A proline flanked by two valines marks this site on an N-acetyltransferase from Candidatus Methanosuratincola, with a helix on one side and a partly acidic stretch of strand and loop on the other. The binder is a 118-residue nanobody, numbered sequentially rather than by an antibody scheme. All structures and effects on binding here are computed, not measured.

Target sequence, possibly one domain of the protein: MEVVNTGKAFTIRLSPRSSAELAYHTEMDLIFLDSTYVPKKFRGKGVGSRLVEAAISHAKENGLRVVPVCPFAAEYFKKHPEHNGMLAQ

Starting nanobody: QVQLQESGGGLVQAGGSLRLSCAASGTLFSINIMGWYRQAPGKEREFVATITSRGTTYYADSVKGRFTISRDNAKNTVYLQMNSLKPEDTAVYYCAVFDFGAGFNVYWGQGTQVTVSS

A model of the two together, with the target as the first chain:
Amino acid sequence: MEVVNTGKAFTIRLSPRSSAELAYHTEMDLIFLDSTYVPKKFRGKGVGSRLVEAAISHAKENGLRVVPVCPFAAEYFKKHPEHNGMLAQ
Amino acid sequence: QVQLQESGGGLVQAGGSLRLSCAASGTLFSINIMGWYRQAPGKEREFVATITSRGTTYYADSVKGRFTISRDNAKNTVYLQMNSLKPEDTAVYYCAVFDFGAGFNVYWGQGTQVTVSS
Repeated sequence: MEVVNTGKAFTIRLSPRSSAELAYHTEMDLIFLDSTYVPKKFRGKGVGSRLVEAAISHAKENGLRVVPVCPFAAEYFKKHPEHNGMLAQ
Repeated sequence: QVQLQESGGGLVQAGGSLRLSCAASGTLFSINIMGWYRQAPGKEREFVATITSRGTTYYADSVKGRFTISRDNAKNTVYLQMNSLKPEDTAVYYCAVFDFGAGFNVYWGQGTQVTVSS
């Protein structure tokens, strides 16, 4: 599954008519992970984690720190403390 | 348990000012970011301002130059000074506290109503 950055969200196309997304915005050196949507049919398959991981990679490439606003993103960081260095200070 | 206590909302005329406060208490490990979000009826919750533990501030474009965020680390309290208020600032304002320590969690207040009349 390929993740596409639209400038407002990280997206994964799951079928011709279904997509998952992680909506975000940036302010100076921070990226805010605002909301995560995964269609019910595709939940529990690692799609949301792929979206958060793409956001982390983007942040690394662009010198950004992450604010995990939405509950999914917050839980991801809680379960993956190896990424704590990417969190906003 | 963590509790956020918001205060300072109310009704004010356009051009007026309000000061919001939010005190965080309970089991907190490392409060990295404190901030304010707002939600008007029928709209999504939107970012207003955040401040890091090091004092760096971030603002939505719609409030830059009118709102000032600050925090008192000794009291675990964040403030939002809102000047030059406009009717479009009418919303419920939510305090957010980002604890990236061992207990890792994001906490939200219950909200305080700000109503700006023309």

Mutations are always in the binder, and each mutant is built on and compared with the working design, the best so far.

The first mutant is S53K/F100L/V106I. In CDR2, Ser53 grazes the target's Gln89; in CDR3, Phe100 rests on target Pro68 and Leu87, and Val106 brushes Pro68 and Ala74. The variant's affinity probably sinks far below the working design's. Ile106 settles against Ala74, but Leu100 keeps only Leu87, and CDR2 loosens from Gln89 and Asp29. No single mutation can be blamed.

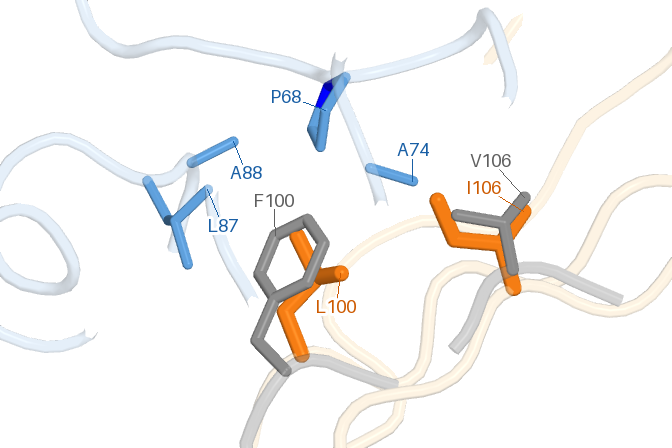
F100L and V106I near target Pro68, Ala74 and Leu87, with old side chains gray, new ones orange and target residues blue. These views use one predicted model apiece and draw its polar contacts as dashes; only those that persist from model to model count as bonds in the text.

In N32L/N105Y, CDR1's Asn32 only skims target Ala88 and Gln89, and CDR3's Asn105 has no lasting contact. The pair is predicted to leave the nanobody a much poorer binder. No reliable pose emerges, which the sparse original contacts do not explain.

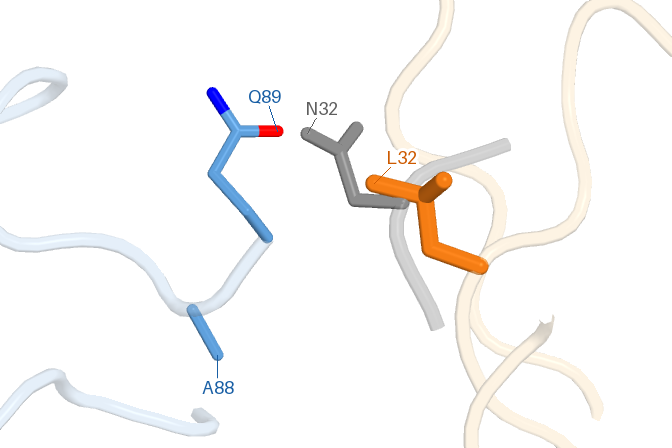
N32L beside target Ala88 and Gln89.

F100L/F104Y alters two CDR3 rings: Phe100, on target Pro68 and Leu87, and Phe104, nestled among Ala74, Phe77, Lys78 and Leu87. Should it be adopted, the target is expected to be held far more weakly. The pose shifts, Tyr104 moves to Pro68, and Leu100 retains only glancing contacts. Losing the hydrophobic packing against the helix is a plausible cost.

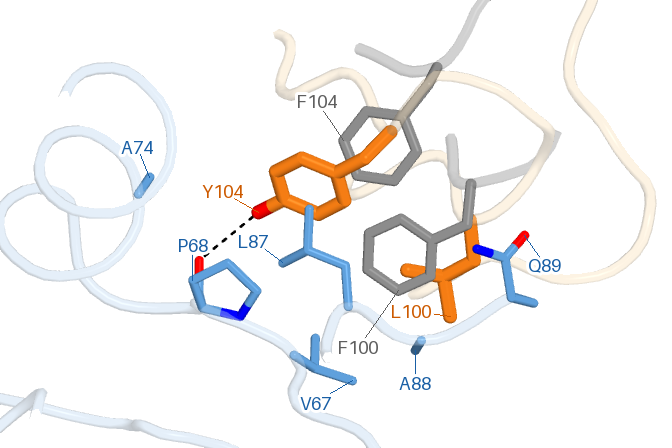
F104Y and F100L near target Pro68, Ala74 and Leu87, with the old binder laid onto the new pose.

I33R/Y58M/F98D reaches all three CDRs. Ile33 lies against target Val67 and Ala88, Phe98 covers Val67 and Val69, and Tyr58 spans Glu27 to Leu30, hydrogen-bonding to Asp29. Our model suggests that the combination severely hinders recognition. It finds no dependable pose, perhaps because charges now face nonpolar valines and methionine cannot replace the tyrosine hydroxyl.

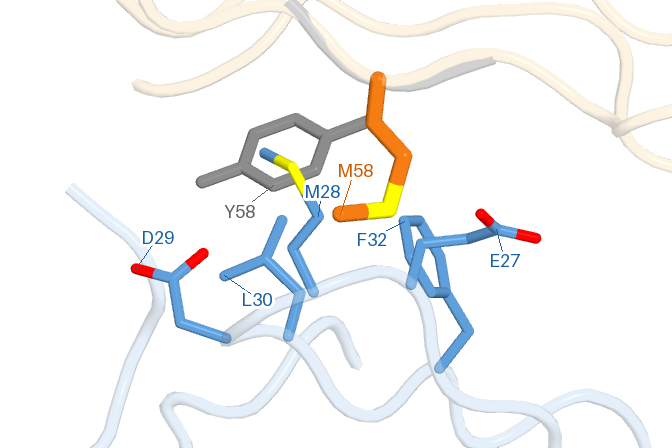
Y58M beside target Glu27 to Leu30, with the variant laid onto the earlier pose.

Y59N replaces a CDR2 tyrosine that only brushes target Glu27. This variant's affinity probably falls well below the working design's. The complex can no longer be placed with confidence. So faint a contact cannot account for that; the ring may instead support the nanobody's own structure.

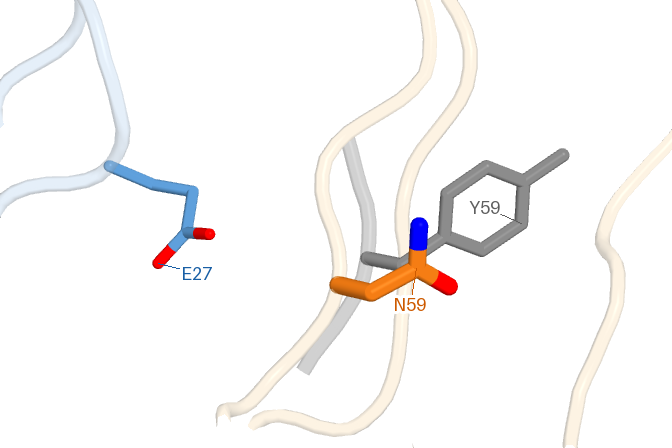
Y59N near target Glu27.

I33L swaps the CDR1 isoleucine on target Val67 and Ala88 for its isomer. It is predicted to make the nanobody a better binder, and it enters the working design. Leu33 touches the same residues, so the contacts show no cause, though moving the branch away from the backbone may give an easier fit.

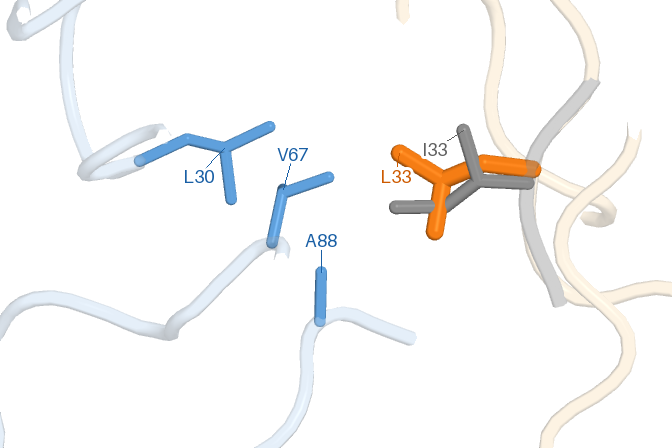
I33L among target Leu30, Val67 and Ala88.

T57L/F100L changes Thr57, at the CDR2 edge near target Met28, and Phe100, on Pro68 and Leu87. With both adopted, the target is expected to be held more tightly, and both are carried forward. Leu57 still only grazes Met28, and Leu100 preserves the ring's contacts. Elsewhere, binder Asn32 hydrogen-bonds to the Ala88 backbone, Arg54 reaches Gln89, and Phe98 reaches Pro68. The interface seems to seat more closely, but credit belongs to the pair.

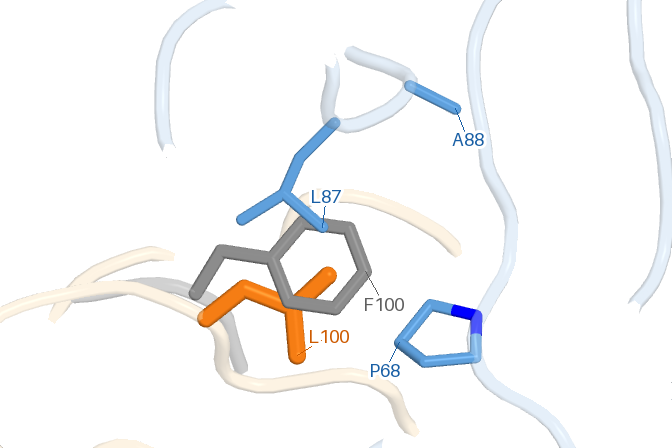
F100L beside target Pro68, Leu87 and Ala88.

N105Y alone enlarges a CDR3 residue that now skims target Lys78. Our model suggests that it greatly hinders recognition. Tyr105 gets no firmer purchase on Lys78, while binder Arg54 leaves Gln89 and Phe98 leaves Pro68. In this setting the ring apparently disturbs the seating without adding an interaction.

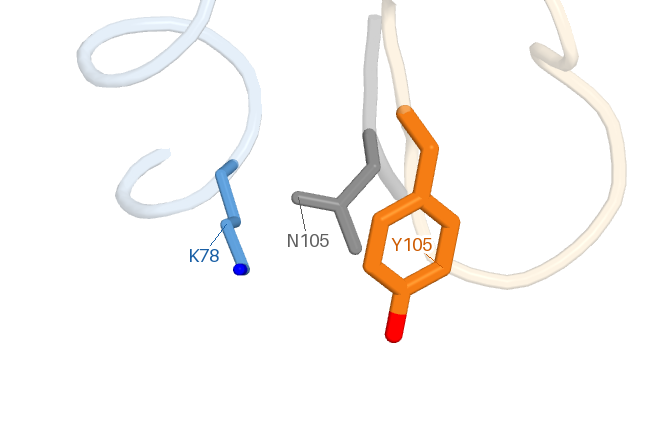
N105Y near target Lys78.

F104Y alone adds a hydroxyl to the ring lodged among target Ala74, Phe77, Lys78 and Leu87. Affinity probably drops far below the working design's. Tyr104 hydrogen-bonds to Asn84 and keeps Lys78 but abandons its nonpolar partners, and the same Arg54 and Phe98 contacts go. Here the hydroxyl seems to draw the ring out of its pocket.

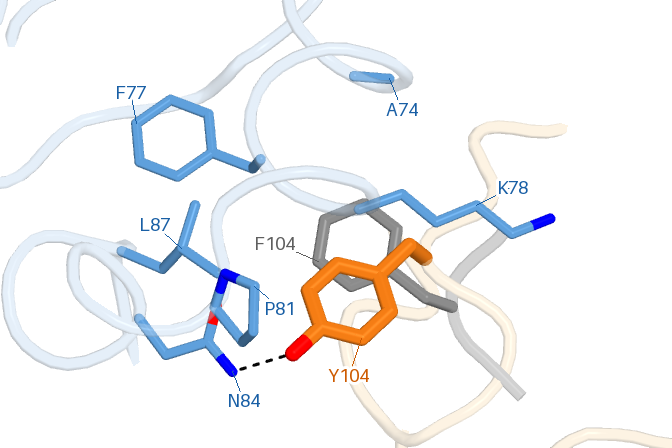
F104Y among target Ala74, Phe77, Lys78, Asn84 and Leu87.

S53K/N105R/V106A changes peripheral residues: Ser53 near target Gln89, Asn105 near Lys78, and Val106 near Pro68 and Ala74. The set is predicted to leave a far poorer binder. There is no trustworthy pose to inspect. Arginine might be repelled by Lys78, and alanine might give CDR3 less support, but neither is tested separately.

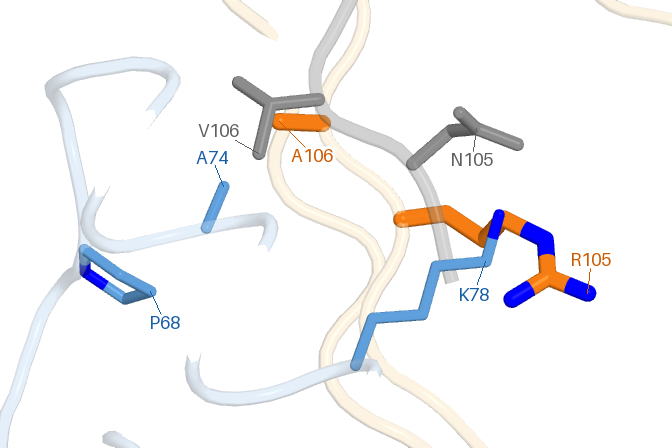
V106A and N105R near target Pro68, Ala74 and Lys78.

S53K alone lengthens the serine that grazes target Gln89. Should it be adopted, the target is expected to be held about equally tightly, so the working design keeps serine. Lys53 makes just as light a contact, and neighboring Arg54 slips off Gln89. This edge seems tolerant, which points to the CDR3 mutations as the trouble in the previous mutant.

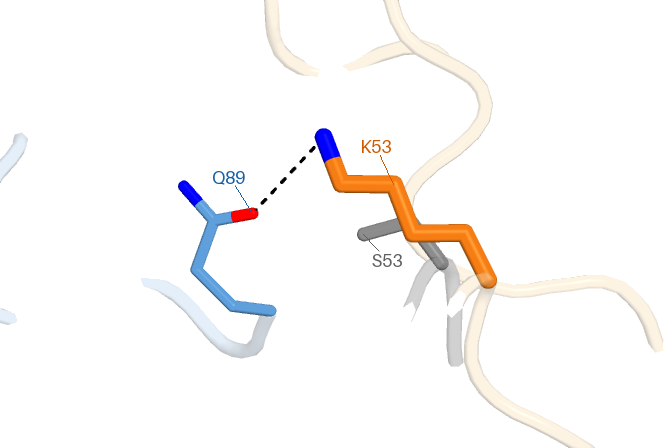
S53K near target Gln89.

N32L/F104Y replaces Asn32, now bonded to the target's Ala88 backbone and touching Gln89, along with Phe104 in its helix-side pocket. Our model suggests that the pair hinders recognition. Tyr104 stays in the pocket, against Pro68, Ala74, Phe77 and Leu87, but forms no hydrogen bond. Leu32 makes only faint contacts, Phe98 loses Pro68, and Leu100 loses Pro68 and Leu87. An unpaired hydroxyl and thinner packing may both cost something.

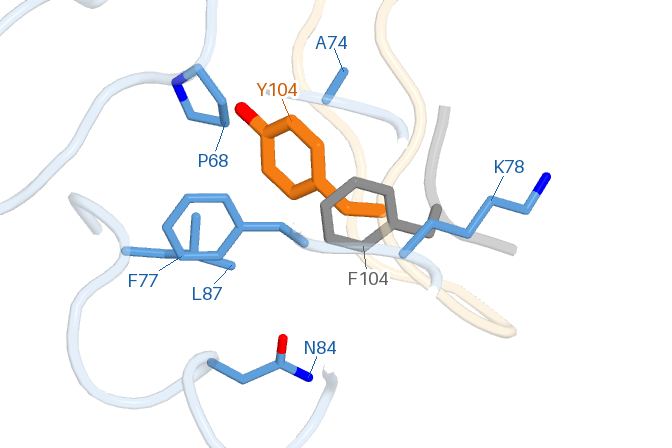
F104Y among target Pro68, Ala74, Phe77 and Leu87.

Y58Q/F104V/N105Y removes the rings on the target's Glu27 to Leu30 stretch and in the Phe77 pocket, and adds one near Lys78. The variant's affinity probably sinks below the working design's. Gln58 touches Glu27, Leu30 and Phe32 but lacks the Asp29 bond, Val104 misses Leu87, and Tyr105 finds no stable partner. Despite a new bond from framework Tyr37 to target Asp34, the smaller side chains seem to cover too little.

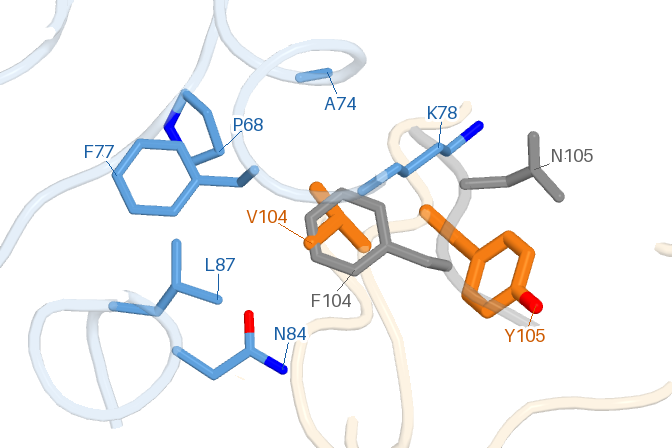
F104V and N105Y near target Ala74, Phe77, Lys78 and Leu87.

L33Y/T52S/F104Y alters Leu33 on target Val67 and Ala88, CDR2's Thr52 on Gln89, and the pocket residue Phe104. It is predicted to leave the nanobody a much weaker binder. The pose is different: Tyr33 lies on target Leu30 and Phe32, Tyr104 on Val67 and Pro68, and Ser52 is disengaged. The ring at 33 may be too bulky for leucine's place, though the effects cannot be separated.

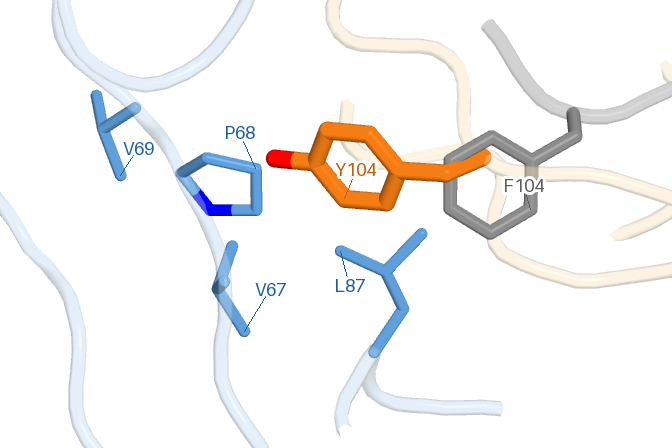
F104Y near target Val67, Pro68 and Leu87, with the old binder laid onto the new pose.

T56L/Y58H/Y59N is confined to CDR2, where Thr56 brushes target Met28, Tyr58 bonds to Asp29 and covers its neighbors, and Tyr59 skims Glu27. With these adopted, the target is expected to be held far more weakly. No convincing pose results. Y59N did the same alone on the starting design, so this says little about the other mutations.

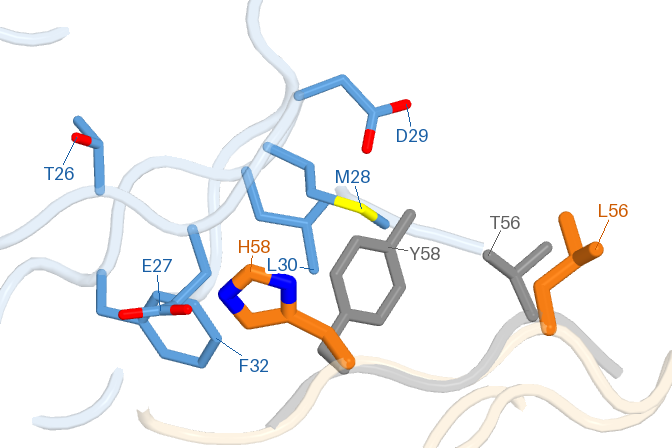
Y58H and T56L beside target Glu27 to Leu30, with the variant laid onto the earlier pose.

L33I/F98W/F104L reshapes the hydrophobic center: Leu33 on target Val67 and Ala88, Phe98 across Val67 to Val69, and Phe104 in the pocket. Our model suggests that this strongly hinders recognition. Ile33 makes only slight contact, Trp98 misses Pro68, and Leu104 misses Ala74. Binder Asn32 loses its backbone bond, while Tyr37 and Asn105 gain bonds to Asp34 and Lys78. Shape appears to matter beyond hydrophobicity alone.

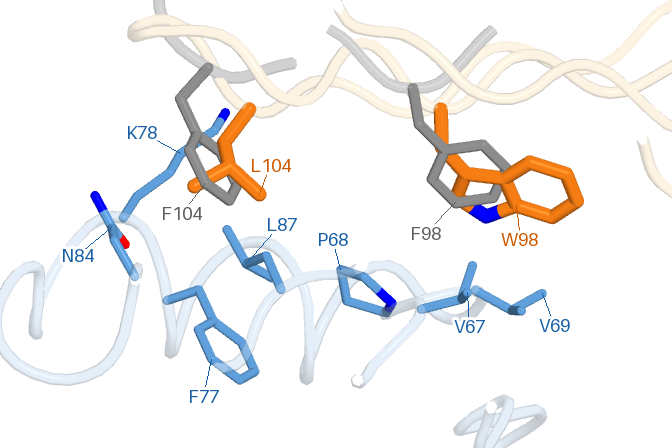
F104L and F98W near target Val67, Pro68, Val69, Phe77 and Leu87.

N32L/F104Y/N105Y changes Asn32 on target Ala88 and Gln89, Phe104 in the pocket, and Asn105 beside Lys78. This variant's affinity probably rises above the working design's, and all three mutations are kept. Leu32 lies against Leu87 and Gln89. Tyr104 fills the pocket and hydrogen-bonds to the Pro68 backbone, while Tyr105 leans on Lys78 and bonds to it. Leu100 trades Pro68 for Asn84, and Phe98 also leaves Pro68. Only N105Y separates this from the weaker N32L/F104Y, yet it was harmful alone, so the residues appear to position one another.

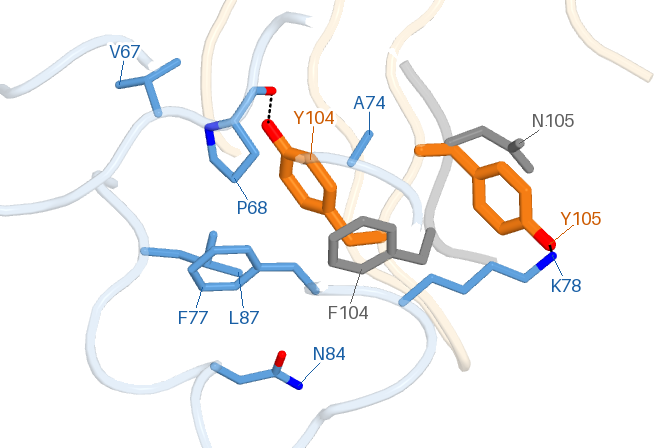
F104Y and N105Y among target Pro68, Ala74, Phe77, Lys78 and Leu87.

Y104F removes just the hydroxyl bonded to the target's Pro68 backbone. Against the working design, it is predicted to leave a far poorer binder, and tyrosine stays. Phe104 still touches Pro68, Ala74 and Leu87 but loses Phe77, and Tyr105 loses its bond to Lys78. The hydroxyl likely fixes the loop so that both rings engage.

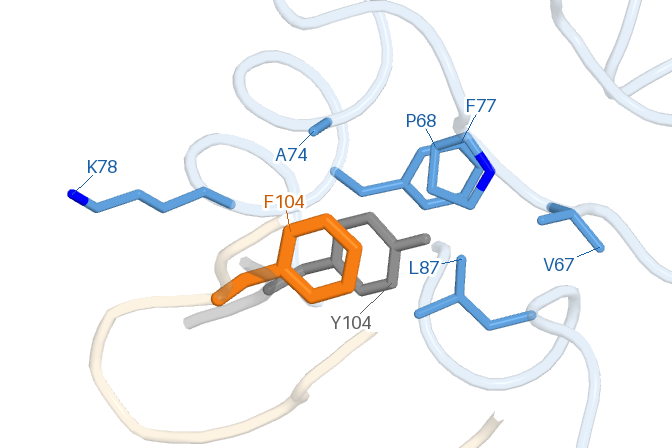
Y104F among target Pro68, Ala74, Phe77, Lys78 and Leu87.

The best design overall carries N32L/I33L/T57L/F100L/F104Y/N105Y. It is predicted to bind far better than the start, with a confidently modelled interface.

Final sequence: QVQLQESGGGLVQAGGSLRLSCAASGTLFSILLMGWYRQAPGKEREFVATITSRGTLYYADSVKGRFTISRDNAKNTVYLQMNSLKPEDTAVYYCAVFDLGAGYYVYWGQGTQVTVSS

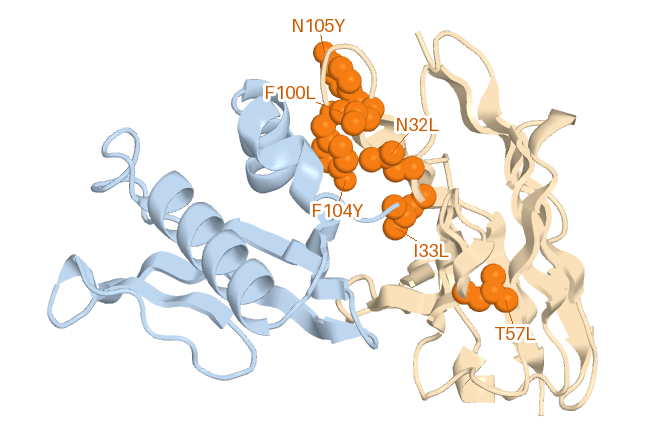
The final complex, target pale blue and binder pale orange, with side chains that differ from the start as orange spheres.

The predictions favor closely fitted nonpolar side chains over the target's center: binder Leu33 on Val67 and Ala88, Phe98 on Val67 and Val69, and Leu100 on Asn84 and Leu87. At the helix they favor Tyr104, filling the Ala74, Phe77 and Leu87 pocket and bonding to the Pro68 backbone, together with Tyr105 on Lys78. These tyrosines pay off as a set with Leu32; either one alone is predicted to weaken binding.

On the acidic side, the favored design keeps Tyr58 for its broad packing and its bond to target Asp29, with Tyr59 beside it. Binder Phe47 and Thr50 cover target Phe32, Trp108 meets Val69, and Thr52 and Arg54 meet Gln89, while position 53 tolerates lysine. The clearest things to avoid are asparagine at 59 and phenylalanine at 104 once Leu32 and Tyr105 are present. Charged or bulkier residues at 33 and 98, smaller ones at 104, and replacements for Tyr58 also look unfavorable, though that evidence comes only from combined mutations.